Swapping side chains in a minibinder against a Dyadobacter lipocalin-like protein

The surface covered by the binder comprised a set of strands with their adjoining loops, together with a helical stretch near the target's N-terminus. The target was a lipocalin-like domain-containing protein from Dyadobacter, possibly just one domain of it, and the binder was a helical miniprotein of 63 residues.

Target sequence: MTMKRSITTIFRNACMVGALFMFCSITSCGKSEVDPETDDTEQTGTFKIDGVEYKGKTSVQTFTNGNYSILCENDSPYKFIQITFHSKAEAEKGGTFKAEDYKMDIPSGSANVGIDGNTYNPDGNSVIIVSGKKITLSTLKLNQTGGGTKTATIQSAAISF

Starting binder sequence: QSFEEALERFLARLKYDFNRFIDSVREEAEEDEGLTLEDILGSPDFANFMDSVKQLVEQFLAQ

In silico complex, binder last:
């Protein structure tokens, strides 16, 4: 099946992949050969989206392609902010990062922000600042990708990792 | 934390990771009219998505 057709065809194939996901969960039940080190130091953050303030614990993840994400989660009601950088080394070195359009592989010098189950592109030329393993950003307007019409505004975030 | 809270977190993060992957596929399909399902399932983007899913499942099962 060619992919030039509708997104609906892609979603149907993705539903089939979802079934495969359940199968992969069962077959991948073993522990990793090398346990990733968990940072026992509790890190936290705050973020404000569409006028609502959230706070919670921070966690980190390194993806197979080397991209590095920082996730801050509010438990009740559940809400998150996830900021993805090109690499762990780049995020830890810090500096000023371009708020980048959604991409699966985030280029050097950029970061992308997710806030819910949708993907978003930033509007304008906002930056994300990292210093001392603390992410700060001010007003960042987000537009949903993928044919969606949702928008959101992050008023602020301050997330330690 | 309760099972319901763990499940809610898992599903929300899974939805985000899935939509990131689907939007990546959509972007590539706009650039390559010959893109096939086989191309997608063999791609680095799919491997990253599956790795993310594996990590989410491992986190969920560790509750």
């Amino acid at each position: 099946m060619t992919m030039k057709r509708s997104i609906t065809t892609i979603f149907r194939n993705a539903c089939m992949v979802g079934a495969l996901f359940m199968f992969c969960s069962i077959t991948s039940c073993g522990k990793s050969e090398v346990d990733p080190e968990t940072d026992d130091t509790e890190q936290t953050g705050t973020f404000k989206i569409d006028g609502v303030e959230y706070k919670g614990k921070t966690s980190v993840q390194t993806f197979t392609n080397g991209n590095y994400s920082i996730l801050c989660e509010n438990d009740s009601p559940y809400k998150f902010i996830q900021i993805t950088f090109h690499s762990k080394a780049e995020a830890e070195k810090g500096g000023t990062f371009k708020a980048e359009d959604y991409k699966m592989d985030i280029p050097s010098g950029s970061a992308n922000v997710g806030i819910d189950g949708n993907t978003y592109n930033p509007d304008g030329n906002s930056v994300i600042i990292v210093s001392g393993k603390k992410i700060t950003l001010s007003t960042l307007k987000l537009n949903q990708t993928g044919g969606g019409t949702k928008t959101a505004t992050i008023q602020s975030a301050a997330i330690s990792f | 934390q309760s099972f319901e809270e763990a499940l809610e977190r898992f599903l929300a993060r899974l939805k985000y990771d899935f939509n990131r992957f689907i939007d990546s596929v959509r972007e590539e399909a706009e650039e390559d009219e010959g893109l096939t399902l086989e191309d997608i399932l063999g791609s680095p983007d799919f491997a990253n998505f599956m790795d993310s899913v594996k990590q989410l499942v491992e986190q969920f099962l560790a509750q």

All structures and binding effects described here were computed, and would need confirming by experiment. In each round, swaps were made in the current lead, initially the starting binder, and the result was compared with that lead.

Round 1. K54R gave a far better predicted binder and became the current lead. The starting design had no reliable placement on the target, whereas the new one docked with R54, in its third helix, against target I26. Arginine keeps lysine's charge but ends in a broad, flat group, which may have settled better on this nonpolar side chain.

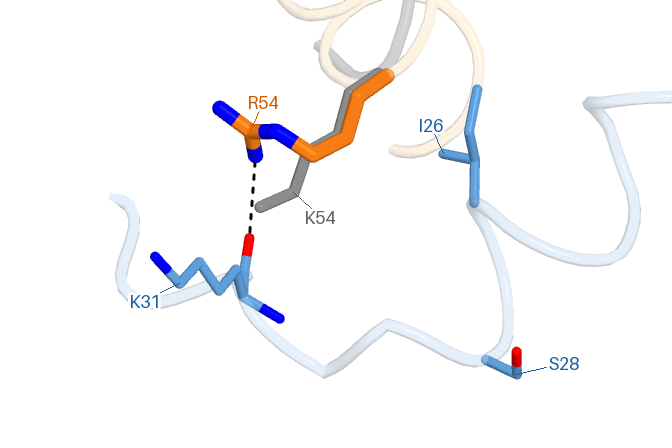
K54R near target I26, S28 and K31, with the old side chain gray, the new one orange and target residues blue. Only one of the repeated predictions is pictured each time, with dashes for its possible hydrogen bonds; a bond that most other predictions lack is treated as absent in the text.

Round 2. With R13N, predicted affinity decreased sharply. R13, in the binder's first helix, had hydrogen-bonded to target Q61 and lain against L71, both on strands. Asparagine can also form hydrogen bonds but was probably too short to reach, and the complex could no longer be modelled with confidence.

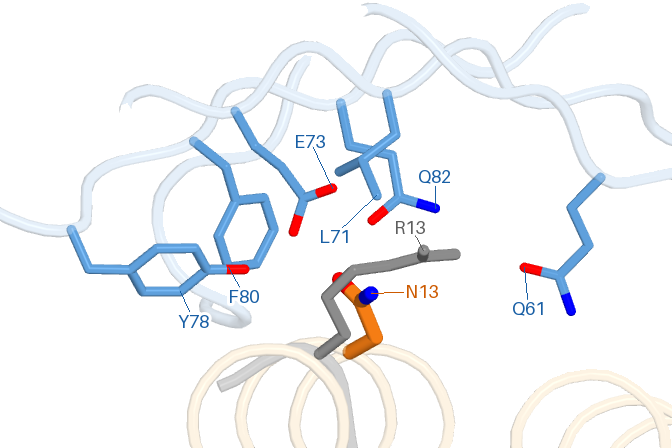
R13N with target Q61, L71, E73 and F80.

Round 3. Y16F+I22M came out far behind in the prediction, with no dependable pose. Both positions lay in the first helix, where Y16 had nestled among target F80, Q82, G114, D116 and G117, and I22 had met target F11 and R12. Phenylalanine lacks the hydroxyl that could suit a partly polar site, although the two swaps could not be judged separately.

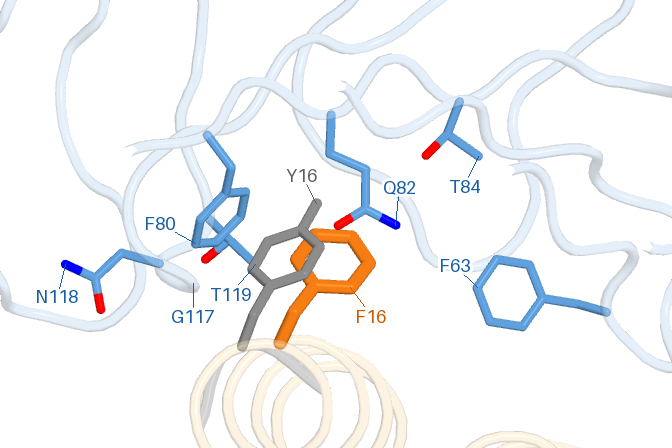
Y16F with target F80, Q82, G117 and N118.

Round 4. L35V was a poorer predicted binder. Neither leucine nor valine at this loop position touched the target consistently, but a distant contact between binder E58 and target S32 disappeared. The local contacts did not explain the result; valine, branched close to the backbone, may have altered the loop's shape.

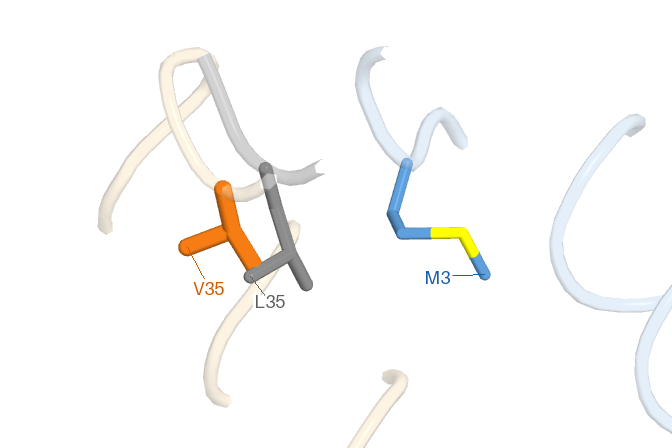
L35V with target M3.

Round 5. Y16F+L35V was predicted to be severely damaging. L35V alone had left the binder docked, but adding Y16F made its placement uncertain. In this background at least, the comparison suggested that the tyrosine hydroxyl mattered in the site around target F80 and Q82.

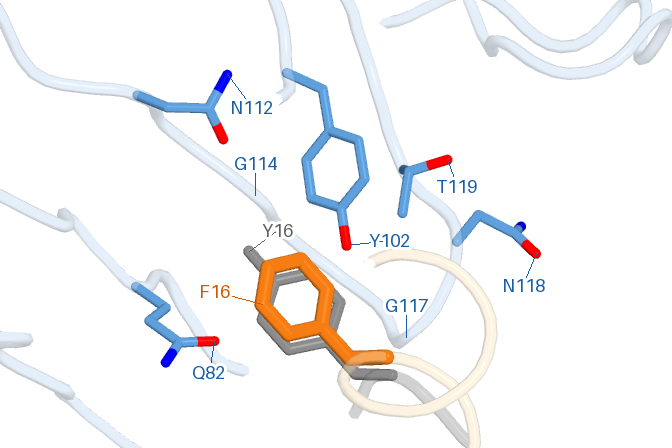
Y16F with target Q82, N112, G114 and G117.

Round 6. Predicted affinity was much lower with N48E. In the binder's third helix, N48 had hydrogen-bonded to the backbone of target T64 and N65 and rested against N65 and M104. E48 lay against target F63 and T64 without those bonds. Binder F46 gained a contact with target F11, but Y16, D51 and S52 each lost one. Glutamate lacks asparagine's side-chain hydrogen donor and seemed to fit the loop less well in this sequence.

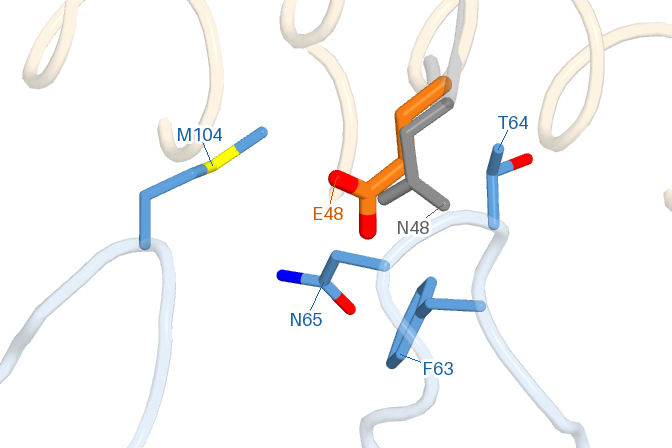
N48E with target F63, T64, N65 and M104.

Round 7. Y16F+D51F produced a much poorer predicted binder, which could not be placed reliably. Besides removing the hydroxyl at position 16, it replaced a third-helix aspartate, hydrogen-bonded to target T64, with a ring unable to make that bond. Either change could have contributed.

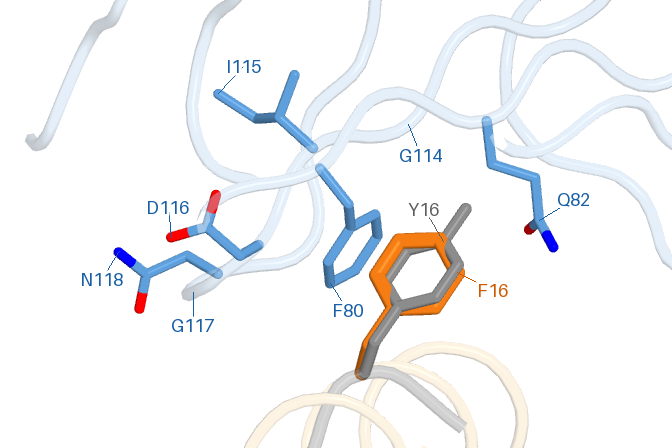
Y16F with target F80, Q82, G114 and D116.

Round 8. For Y16F+N19S, predicted affinity decreased steeply and no convincing pose emerged. Binder N19, one helical turn beyond Y16, had hydrogen-bonded to the backbone of target G117. Both swaps thus altered residues facing the same target loop, and the effect of the shorter serine could not be separated out.

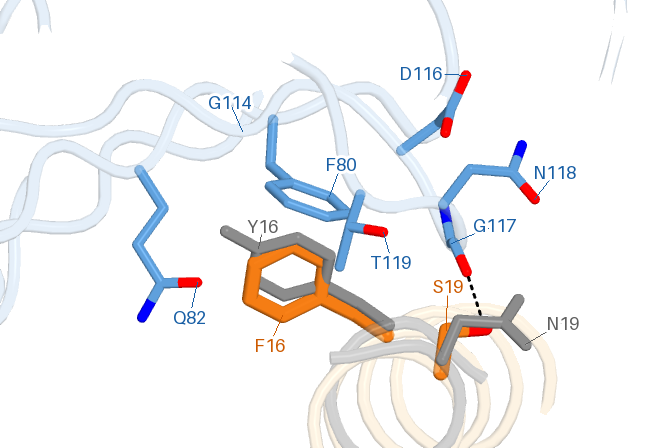
Y16F+N19S with target F80, D116, G117 and N118.

Round 9. K15N+Y16A+R54M came out well behind in the prediction, losing the defined pose. Binder K15 had lain against target G117, beside the site filled by Y16, while R54 had met target I26. Shortening the lysine and removing the ring probably left the loop poorly covered, but the loss of the arginine may also have counted.

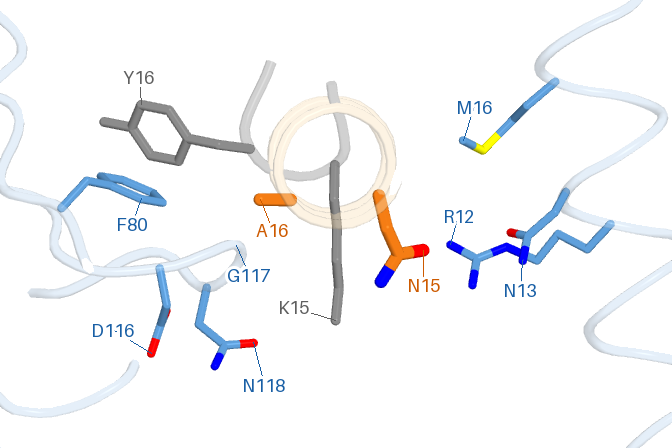
Y16A+K15N with target F80, D116, G117 and N118.

Round 10. A12Q was predicted to be highly damaging. Both side chains at this first-helix position touched target Y78. With glutamine, however, binder Y16 lost target Q82, and binder N48 lost its bonds to the backbone of target T64 and N65. The larger residue may have nudged the binder out of its close fit.

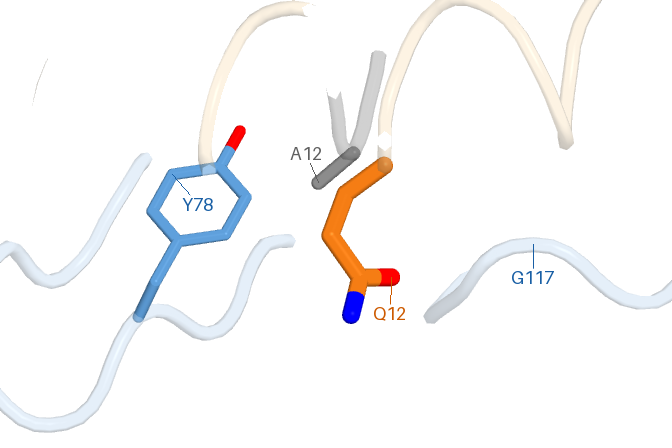
A12Q with target Y78 and G117.

Round 11. With R26E+E30K+Q55F, predicted affinity was far lower and the docking became uncertain. In the binder's first helix, R26 had touched target T8 and E30 had only grazed K4; both charges were reversed. In the third helix, Q55 had hydrogen-bonded to target Q61 and the backbone of T62, which a phenylalanine side chain cannot do. No single swap could be blamed.

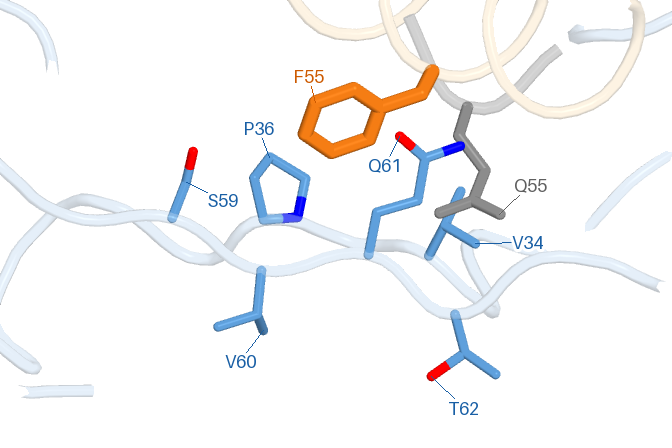
Q55F with target S59, V60, Q61 and T62.

Round 12. R20M+L61K was a far poorer predicted binder, without a trustworthy pose. R20, in the first helix, had rested against target Y102 and T119 and shared a backbone hydrogen bond with Y102. L61, in the third, had touched target T27. Removing a long charged group from one contact and adding a charge to the other could each have been unfavorable.

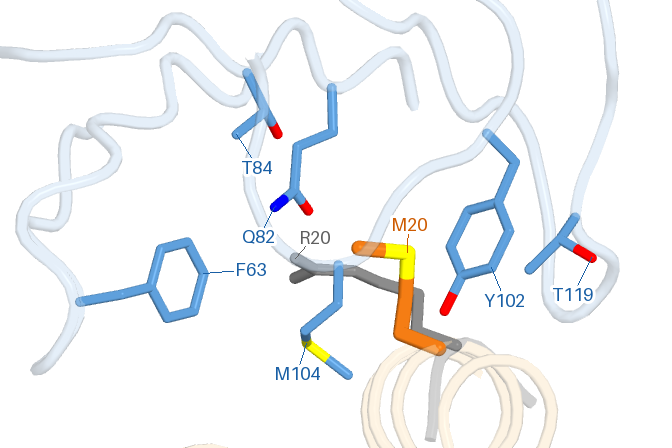
R20M with target F63, Y102, M104 and T119.

Round 13. D45N lowered predicted affinity substantially. This third-helix position stayed against target M104, yet binder R13 lost its bond to target Q61, and binder F18 and I22 lost target M16 and R12, respectively. Since the swap removed a charge with little change in shape, the effect may have been electrostatic; the local contact offered no explanation.

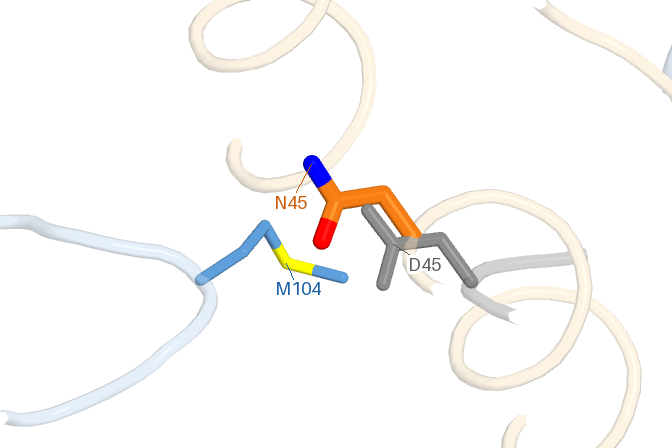
D45N with target M104.

Round 14. Y16F+N48E+R54K fell far behind in the prediction, and its placement was unresolved. It removed the hydroxyl near target Q82, replaced the amide bonded to the target's T64 loop, and restored the starting lysine in place of the arginine against target I26. Each swap had already appeared in a weaker predicted design, so the cause remained ambiguous.

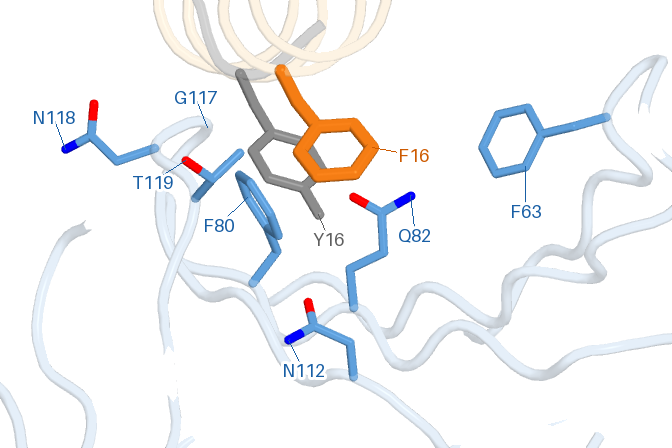
Y16F with target F63, F80, Q82 and N118.

Round 15. Predicted affinity decreased greatly with F49W. In the third helix, F49 had met target A19, whereas tryptophan met C15. Binder E5 gained a hydrogen bond to target S76, but binder R13, D51 and Q55 lost interactions with target Q61, T64 and T62, respectively. The bulkier ring probably disturbed how the binder sat across the two target surfaces.

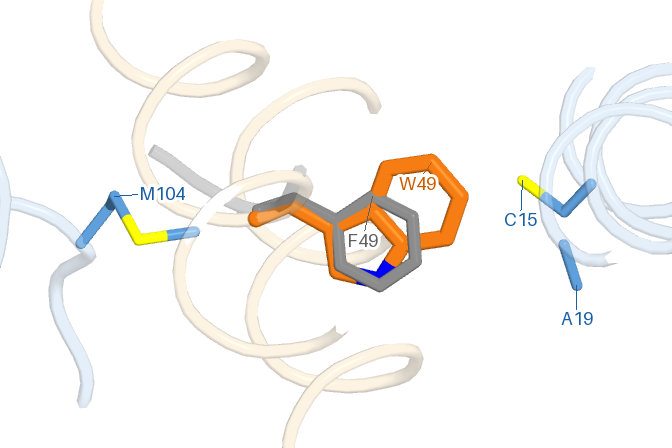
F49W with target C15, A19 and M104.

Round 16. N48E+L56E came out ahead in the prediction and became the current lead, retaining R54. E48 again lay against target F63 and T64, but now hydrogen-bonded to both the side chain and backbone of T64. The gain came despite lost contacts from binder R13, Y16 and I22 to target Q61, Q82 and R12, respectively. Position 56, also in the third helix, made no lasting target contact with either residue. Because N48E alone had been damaging in the prediction, L56E evidently made the difference in this pairing, perhaps by adjusting the helix so that E48 could bond. L56E was never tested alone.

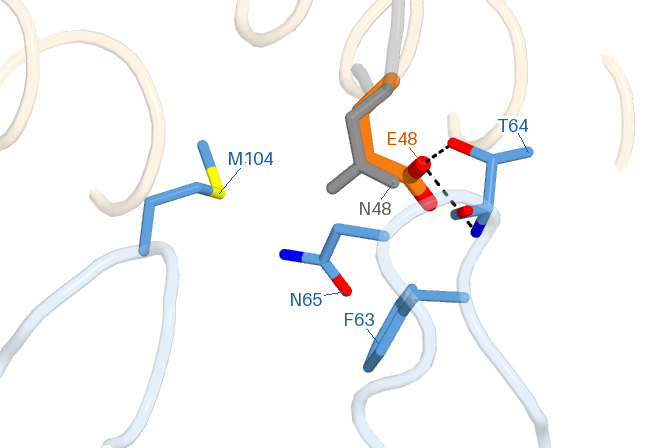
N48E with target F63, T64, N65 and M104.

Round 17. N19S+I22M+D51F was a better predicted binder, and all three swaps joined the current lead. S19 kept the hydrogen bond to the backbone of target G117 and added contact with N118, as did binder Y16. The flexible M22 reached target T8 as well as F11. Whereas D51 had by now only brushed target T64, F51 covered Q61, F63 and T64, although binder Q55 lost its bond to Q61. Broader packing plausibly explained the gain, but no one swap could be credited. All three had earlier appeared in unsuccessful pairs with Y16F, casting further suspicion on that swap.

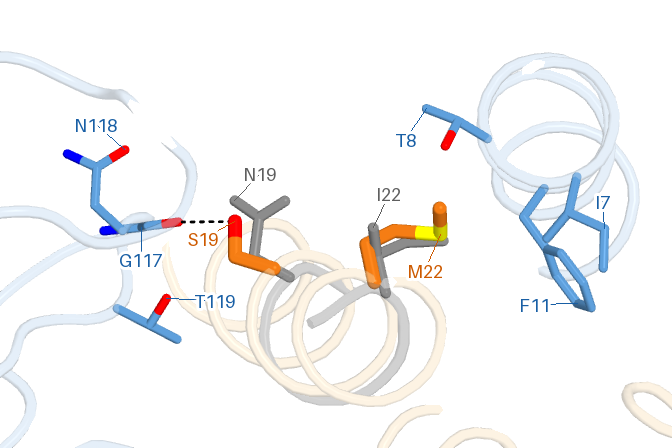
N19S+I22M with target T8, F11, G117 and N118.

Round 18. In this new background, Y16F+L35V was predicted to be strongly damaging. The binder shifted, and F16 met target F63 and Q82 instead of the tyrosine's site among F80, G114 and D116 to N118. V35 lost leucine's faint contacts with target M1 and I7. Binder K15 and D23 formed new bonds to target N118 and Y102, but F18, S19 and R20 each lost an interaction. The ring's relocation was consistent with the hydroxyl helping to position it, though L35V may have contributed.

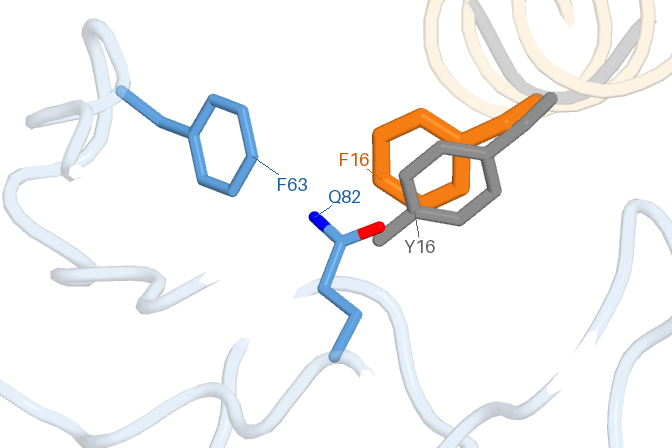
Y16F with target F63 and Q82, the old binder laid onto the new pose.

Round 19. A12D+L35V had much lower predicted affinity. D12 kept target Y78, touched D116 and hydrogen-bonded to the backbone of G117, while V35 again had no regular contact. The binder moved, gaining contacts through K15, D23 and E27, but its Y16 lost target F80, G114 and D116. As with glutamine, a larger residue at position 12 may have crowded the site, here also bringing two acids together. The share due to L35V was unknown.

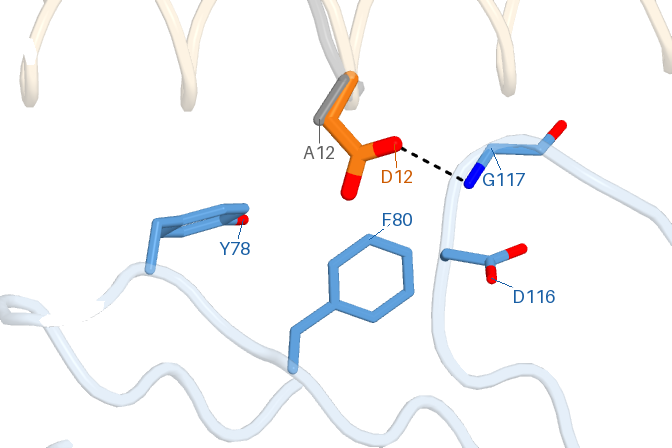
A12D with target Y78, F80, D116 and G117.

The best design overall came from round 17 and carried N19S+I22M+N48E+D51F+K54R+L56E. It was a far better predicted binder than the start, with a confidently modelled interface.

Final binder sequence: QSFEEALERFLARLKYDFSRFMDSVREEAEEDEGLTLEDILGSPDFAEFMFSVRQEVEQFLAQ

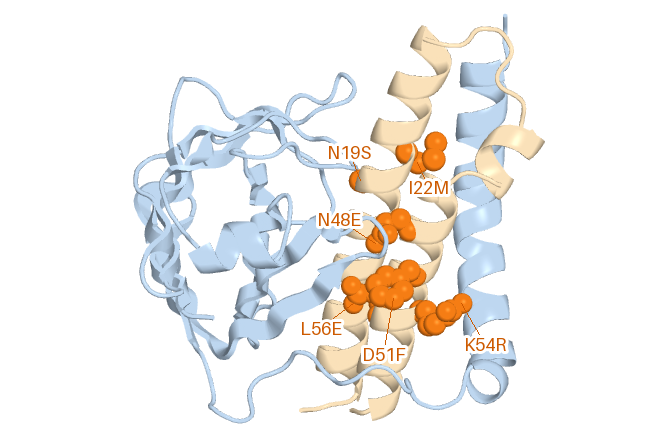
The whole final complex, with the target pale blue, the binder pale orange and side chains that differ from the start shown as orange spheres.

On this target, the predictions favored a first helix fitted closely to the strands and loops. That meant a small alanine at binder position 12 against target Y78, a long arginine at 13 reaching L71, F80 and Q82, and a tyrosine at 16 between F80 and the G117 loop. A small hydrogen-bonding serine at binder position 19 suited that loop. In the final model, binder R9 also formed a salt bridge with target E73, R20 lay against Y102, and D23 bonded to T119 and T145.

In the third helix, the predictions favored aspartate at 45 and phenylalanine at 49. They also favored glutamate at 48, bonded to the target's T64 loop, when accompanied by E56, and phenylalanine at 51 over target F63 as part of the triple swap. Arginine was preferred to lysine at 54, although its early contact with target I26 was not evident in the final model. The target's N-terminal stretch was met largely by nonpolar side chains, most never varied: binder F21, M22, L37, I40 and L41 around F11, and F10, V57 and F60 around F23.

The predictions argued against enlarging binder positions 12 or 49, shortening R13, neutralizing D45, putting valine at 35 or introducing E48 alone. Every design that replaced Y16 also fared much worse in the prediction, though always with other swaps present, and new contacts did not compensate when that residue left its site.